# A nanobody against a DUF2019 domain from Agromyces badenianii

The starting design was a 118-residue nanobody modelled against a largely helical face of the DUF2019 domain-containing protein from Agromyces badenianii, with CDR2 making much of the contact. Nothing here was measured: the structures and the effects of all changes are computed predictions.

Target sequence: MAQDVEELVAQYRDLLVQRSMESARPSVANKLFDRNHAIHKILRESDEGRRAISGLMDDDVDAVRLAAAVHTLQWDPVAAERVLEDIETGPGLVAFDAKWTLREYRDGNLNLDW

Starting nanobody: EVQLVESGGGLVQPGGSLRLSCTASGMLSNIAAMGWYRQAPGNQRELAATITNSLIIAYADSVKGRFTISRDKNTVYLQMNSLKPEDTAVYYCHLIQLTASGEEEEYWGQGTQVTVSS

Predicted structure:
């Protein structure tokens, strides 16, 4: 009972790492994403869970860092925007996702309740 | 060049449902986002829904809770439930991909008509 957050954040991270390796199998990648999203919805309900996700904004895996920043927009937009702006300076699809996320967040279009 | 082929539009009564699909083909590279924009007569084209390569999703407020976007490889889907007359528009498939040098390329479909009328 007392360690649910620690176990859940480890699953949160592991699902994102696994998903990043499934580019050739979109249906598997989508299921991993859905499971990560469900865990995020549980974690975001407590201070401890929110801090656990936000701590992953320092992770060394880009997919984890990006997802943690996207979710942290819901409770600490200043910190999350700084991380997304940093990710945006890099190359490739991860940088595009950060730029795109910031734009849609600022326009009020981002949906994290699905 | 990239081609976007939409399907699934049509005429439906208020409260009804439609499912749009759009398949990208041709000289595909790193698809960064796919989505749907719509344009009603006399209005500017506006976002309905978009989804990124990392499956981050955005919806316009006017469709939130009623429309669901999803993507499988080169195909994007829009499930439209609880349709209202104000959803009447031409729906355009939209794709952004990244070139090898990291430049964004944007493509649009020809559009599919959705008409919600009693």

Residues are numbered sequentially along each chain, without an antibody numbering scheme. CDR2 lay across the target's D97 and W100, reaching R19 and F33 on one side and N111 on the other. CDR1 and CDR3 converged on the target's L93 and F96, while framework residues touched its P26 and N30. Each mutant was built on the best design so far, called the baseline, and compared with it.

## Around the target's F96 and W100

The first change was E104->P in the binder's CDR3, where the glutamate had rested against the target's F96 and formed a salt bridge with its K99. From what the model says, the change likely diminished binding. The mutant could not be placed on the target with confidence, so its contacts are unknown. Proline lacks the charge and restricts the backbone, and either could have mattered.

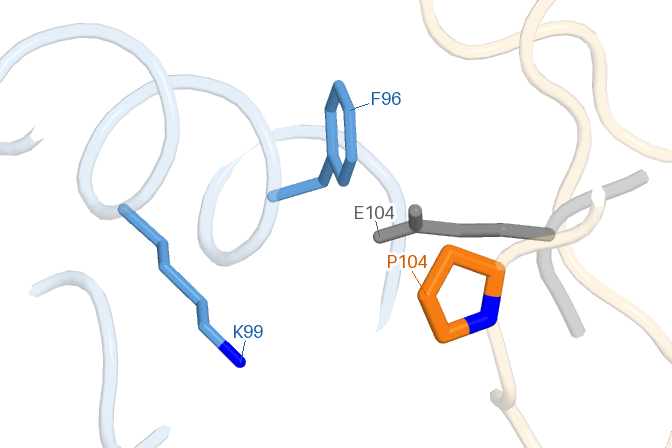
The binder's E104->P change near target F96 and K99, with the old side chain in gray, the new one in orange and target residues in blue. Throughout, dashed lines are the polar contacts of just the one model drawn; the discussion ignores those that don't recur across predictions.

In CDR2, A58->W replaced a methyl group that touched the target's W100. This rendered the binder less potent in the prediction. The tryptophan reached the target's W100, T101, E104 and L110, and the binder's I96 also met W100. More contact did not translate into a better design, perhaps because so large a ring was awkward to accommodate.

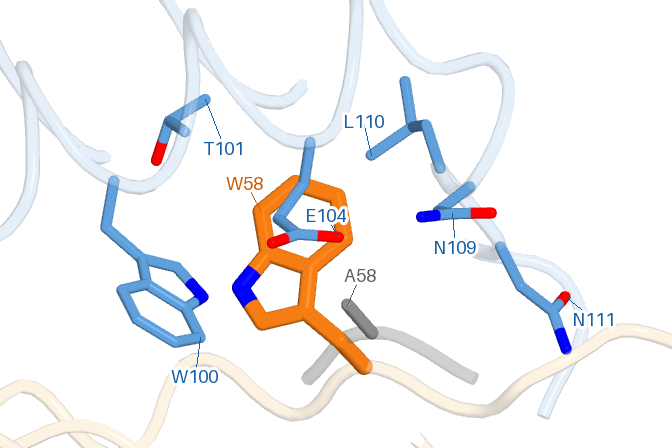
A58->W in the binder, with target W100, T101, E104 and L110.

A32->M lengthened a CDR1 side chain that sat against the target's F96. The variant was predicted to associate less readily than the baseline, and no reliable bound arrangement emerged. Alanine lets a backbone approach an aromatic ring closely, so methionine may have needed more room than there was.

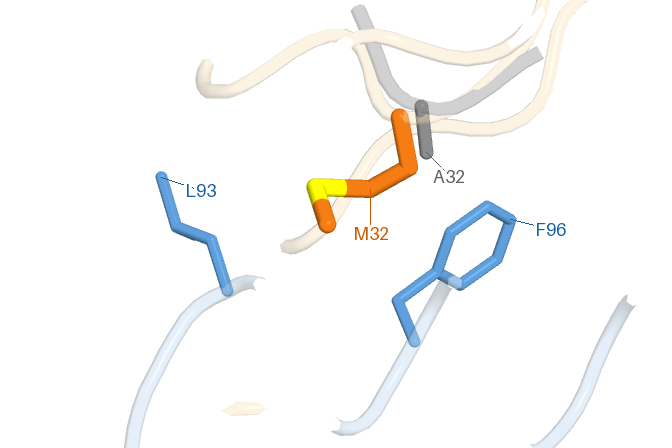
A32->M in the binder, beside target L93 and F96.

## The tip of CDR2

S54->F removed a binder serine that hydrogen-bonded to the target's D97 and had a backbone hydrogen bond with its R19. According to the model, this likely enhanced binding. The phenylalanine settled among the target's L66, L93, V94 and D97, and a backbone hydrogen bond now linked it to D97. A larger side chain plausibly covered greasy surface that serine could not reach. F54 was carried forward.

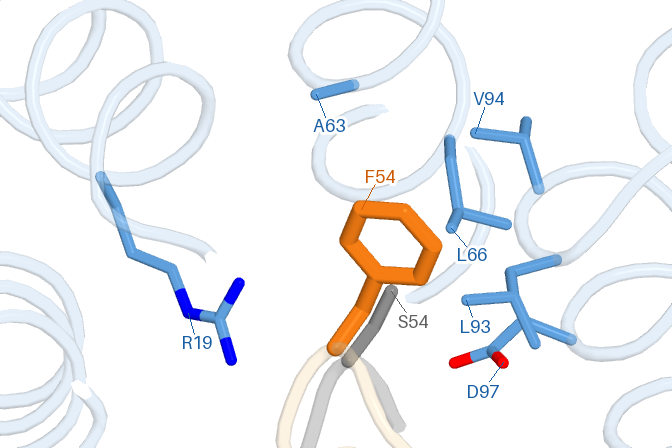
S54->F in the binder, among target R19, L66, L93, V94 and D97.

Next door, L55->R replaced a binder leucine that lay against the target's R19, N30 and F33. The change rendered the binder far more potent in the prediction. Arginine kept the contacts with N30 and F33, reached the target's W114 and formed a salt bridge with its D34. Elsewhere, the binder's I56 left target L66, and its L98 left target F96. Leucine may have been a poor match for this partly polar site, although one substitution cannot separate the benefit of removing it from that of adding arginine. R55 joined the baseline.

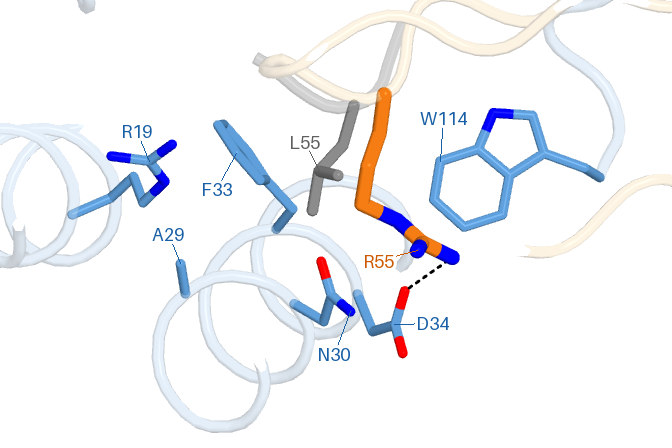
L55->R in the binder, with target R19, N30, F33, D34 and W114.

## The flanks of the target's W100

I96->W enlarged a CDR3 residue that touched the target's F96. This variant was expected to associate less readily than the baseline. The new ring contacted both F96 and W100 of the target. Aromatic side chains often pair well, and the contacts do not explain the loss, though crowding is a possibility.

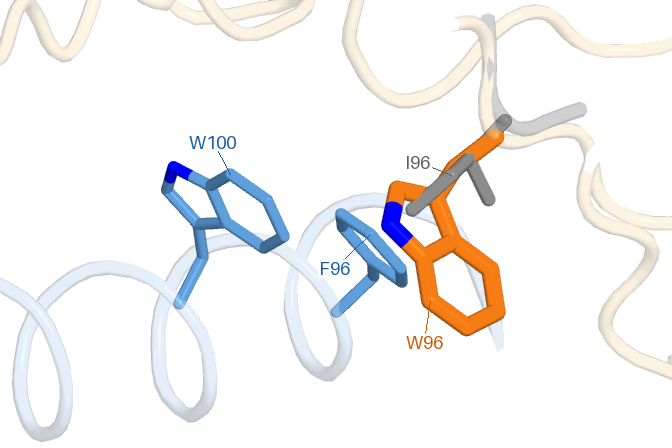
I96->W in the binder, next to target F96 and W100.

T50->I changed a CDR2 threonine that leaned on the target's W100. The model indicated that it likely diminished binding, and by a large margin. Isoleucine still touched W100, but the binder's L47 lost the target's N109, and its I57 lost both a backbone-to-backbone hydrogen bond with target N111 and contact with W114. The damage seems to have involved the seating of that edge of the interface.

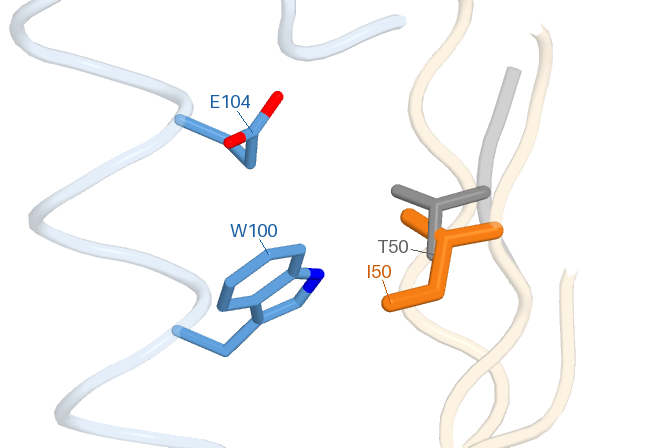
T50->I in the binder, with target W100 and E104.

T50->V kept the shape of that threonine against the target's W100 while exchanging its hydroxyl for a methyl group. It rendered the binder far less potent in the prediction. Valine maintained the W100 contact, and the binder's L47 again parted from target N109. Bulk alone cannot account for this, and the lost contact offers only a partial clue to why this baseline was so sensitive.

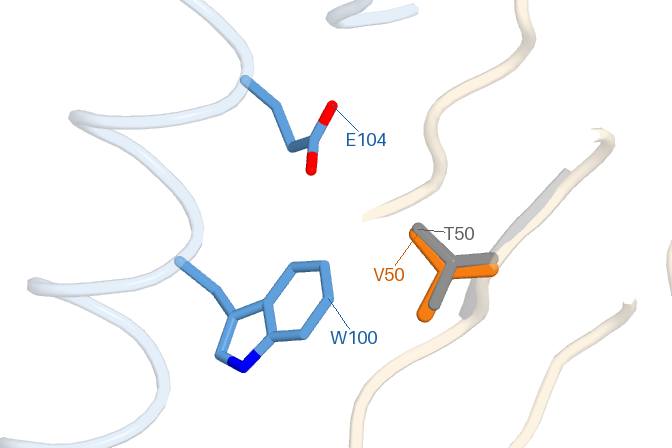
T50->V in the binder, near target W100 and E104.

A58->F came next, at a binder alanine that by now lay against the target's E104 and N109. The variant was predicted to associate about as readily as the baseline. Phenylalanine kept those neighbours and added the target's W100, T101 and L110. As with tryptophan on the earlier baseline, a broader footprint brought no advantage, and alanine stayed.

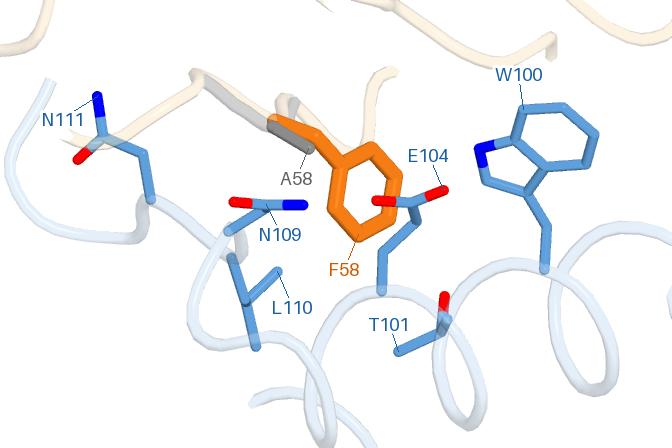
A58->F in the binder, with target W100, T101, E104, N109 and L110.

## Along CDR2 from the target's N111 to its L93

Y59->T shortened a binder residue that touched the target's N111 and shared a backbone-to-backbone hydrogen bond with its N109. From what the model says, this likely enhanced binding. Threonine preserved both interactions and added a hydrogen bond to N111, while the binder's L98 regained target F96. A hydroxyl held close to the backbone was probably better placed for the asparagine than one at the end of a ring. T59 was carried forward.

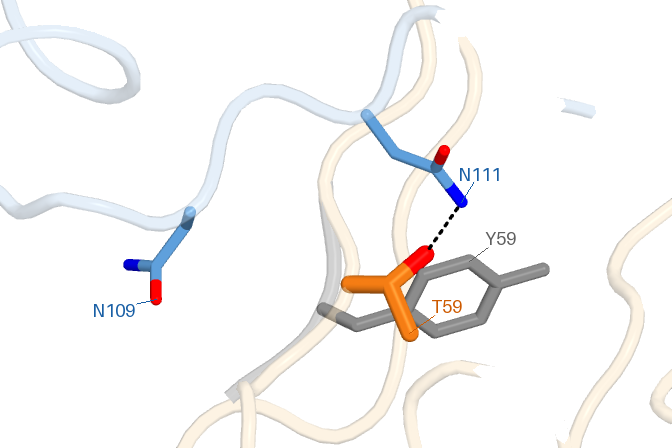
Y59->T in the binder, beside target N109 and N111.

I56->T made a polar residue of a binder isoleucine that contacted the target's V70 and D97. It left the binder neither more nor less potent in the prediction. Threonine hydrogen-bonded to D97 and touched target W100, but gave up V70, and the binder's L98 slipped off target F96. The polar gain may have offset the lost nonpolar contact. I56 remained.

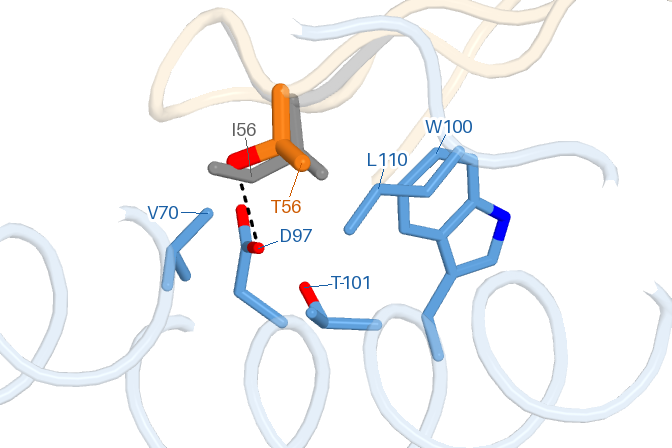
I56->T in the binder, with target V70, D97 and W100.

R55->G removed the binder side chain that rested on the target's F33 and W114 and paired with its D34. The variant was predicted to associate about as readily as the baseline. Glycine only grazed F33 and W114. The binder's I56 and A58 moved onto target W100 as its I96 moved off, and its F54 lost the backbone hydrogen bond to target D97.

The salt bridge was therefore dispensable in this setting. The earlier gain may have owed much to losing leucine, or glycine may have compensated by letting the loop resettle. The baseline kept R55.

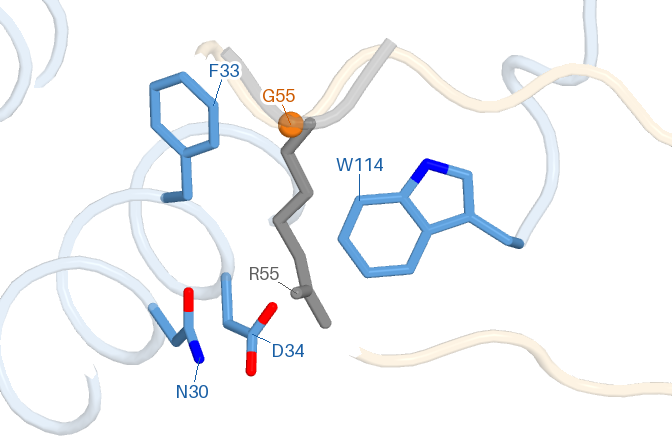
R55->G in the binder, near target F33, D34 and W114.

N53->T altered a CDR2 residue in contact with the target's L93. By the model's account, it likely had no effect on binding. Threonine touched L93 too, suggesting that either small polar side chain could do the job, and the change was not kept.

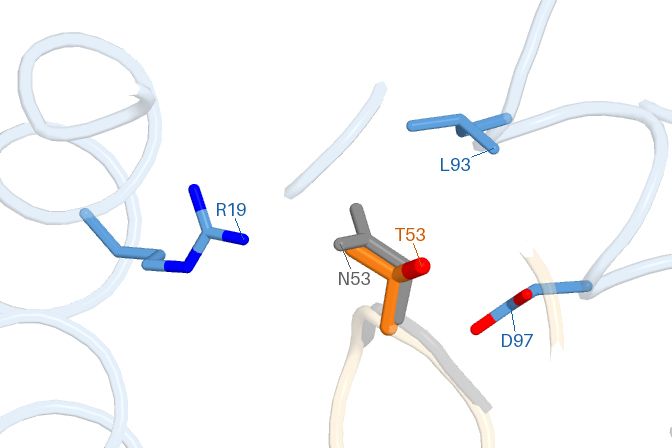
N53->T in the binder, with target R19, L93 and D97.

## The target helix from L93 to W100 and its surroundings

A32->F put a ring on the CDR1 alanine facing the target's F96. It rendered the binder less potent in the prediction. Phenylalanine touched the target's F96, D97 and W100, but the binder's A33, T50 and T52 lost their close packing with F96, W100 and D97, respectively. Binder R55 picked up target N30. The ring apparently displaced its neighbours, which agrees with the methionine result in suggesting a tight space.

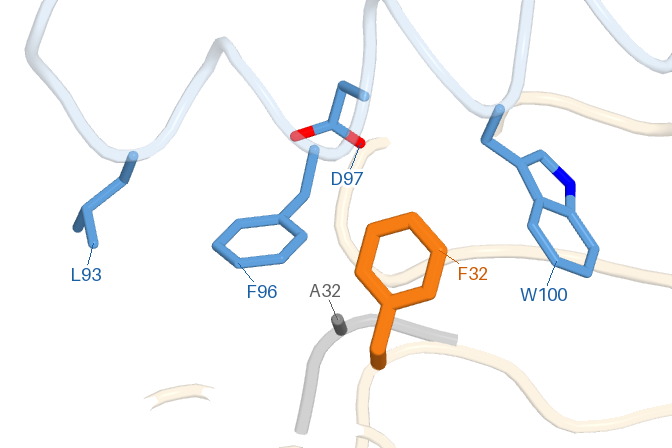
A32->F in the binder, among target L93, F96, D97 and W100.

T50->V was then tried on the baseline containing T59, where the binder's T50 both touched and hydrogen-bonded to the target's W100. This variant was expected to associate about as readily as the baseline. Valine stayed against W100 without the hydrogen bond, and the binder's I56 and A58 gained contact with that ring while its I96 lost it.

The same substitution had been very costly with Y59, the only sequence difference between the two baselines. T59 may have secured the nearby edge well enough to tolerate valine. T50 was retained, but its hydroxyl was evidently not a fixed requirement.

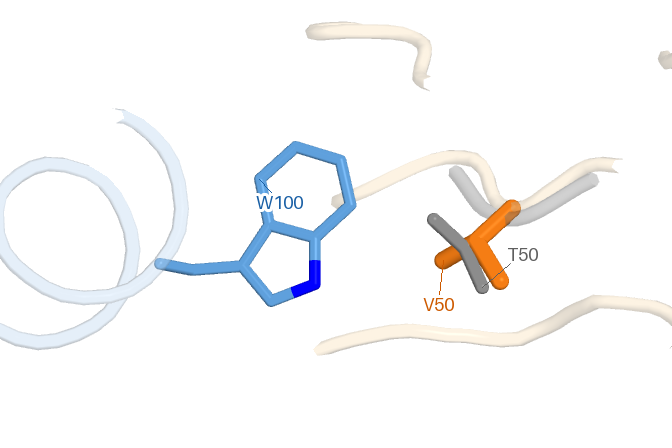
T50->V in the binder, against target W100.

F54->R replaced the binder ring that lay among the target's F33, L66, L93, V94 and D97, at a position with a backbone hydrogen bond to D97. The model suggested that this likely had no effect on binding. Arginine touched only F33 and D97 and came close to the like charge of target R19. The binder's R55 shifted from target W114 to N30, and its I56 and A58 took over from I96 at target W100. Those adjustments may have compensated, but the contacts do not really explain the tolerance. F54 stayed, although an aromatic ring was apparently not essential.

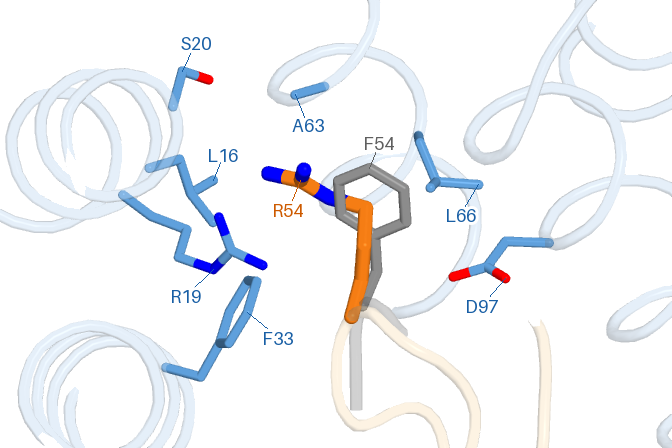
F54->R in the binder, with target R19, F33, L66 and D97.

In CDR3, L98->K replaced a leucine that spanned the target's G92, L93 and F96. The binder came out neither more nor less potent in the prediction. Lysine kept only the L93 contact, so the others probably contributed little. The change was not adopted.

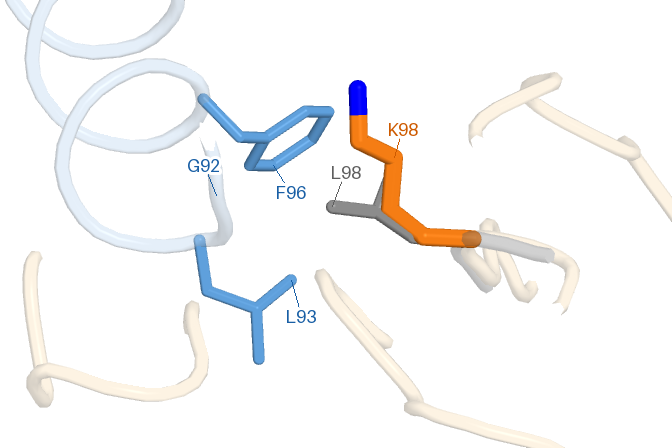
L98->K in the binder, beside target G92, L93 and F96.

I57->R changed a CDR2 residue that touched the target's N111 and W114 and made a backbone-to-backbone hydrogen bond with N111. The variant was predicted to associate about as readily as the baseline. Arginine preserved that bond and the W114 contact. The binder's R55 moved from target W114 to N30, its F54 lost the backbone bond to target D97, and its I56 and A58 replaced I96 against target W100. A main-chain bond can survive a change of side chain, which may explain the tolerance. I57 was kept.

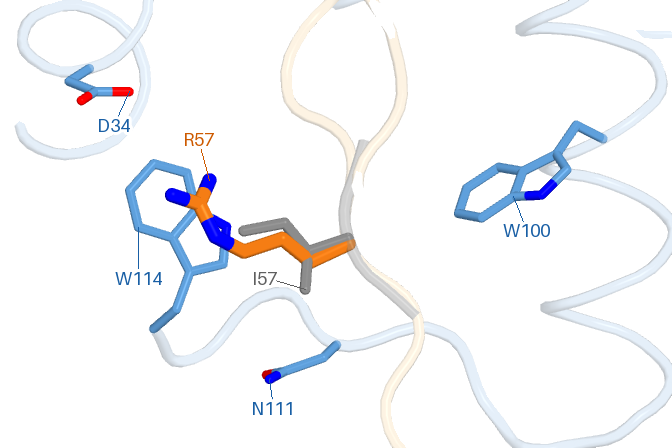
I57->R in the binder, with target D34, W100, N111 and W114.

## The resulting complex

The best design carried S54->F, L55->R and Y59->T, all in CDR2. It was predicted to bind far better than the starting nanobody, and its interface was modelled with confidence.

Final nanobody: EVQLVESGGGLVQPGGSLRLSCTASGMLSNIAAMGWYRQAPGNQRELAATITNFRIIATADSVKGRFTISRDKNTVYLQMNSLKPEDTAVYYCHLIQLTASGEEEEYWGQGTQVTVSS

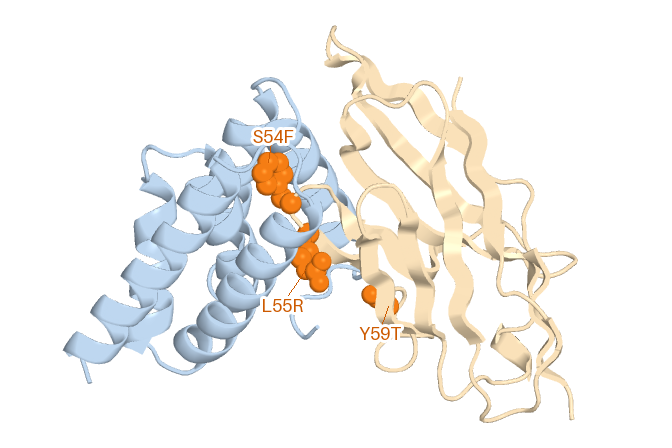
The whole final complex, with the target in pale blue, the binder in pale orange and side chains that differ from the start as orange spheres.

## What this target wants from a binder

The predictions favor compact side chains against the target's F96, D97 and W100. On the binder, that means alanine at 32, isoleucine over tryptophan at 96, and threonine as the safest choice at 50, since valine was tolerated only alongside T59. The binder's T52 hydrogen-bonded to target D97 but was never varied. Its E104, paired with target K99, is worth keeping, though proline was the only alternative tried.

At the CDR2 tip, the predictions favor phenylalanine over serine at 54, facing the target's L66, L93 and V94, and arginine over leucine at 55, facing its F33, D34 and W114. Arginine at 54 and glycine at 55 each did about as well, so neither the ring nor the salt bridge looks indispensable. Along the target's N109 and N111, the preferred arrangement has backbone hydrogen bonds from binder positions 57 and 59, with a short hydroxyl-bearing side chain at 59.

Binder positions 53, 56, 57 and 98 accepted the polar or charged replacements tried, without predicted gain. The main thing to avoid is bulk added around the target's F96 and W100: larger residues at binder positions 32, 50, 58 and 96 never improved predicted binding and usually weakened it, even when they touched more of the target.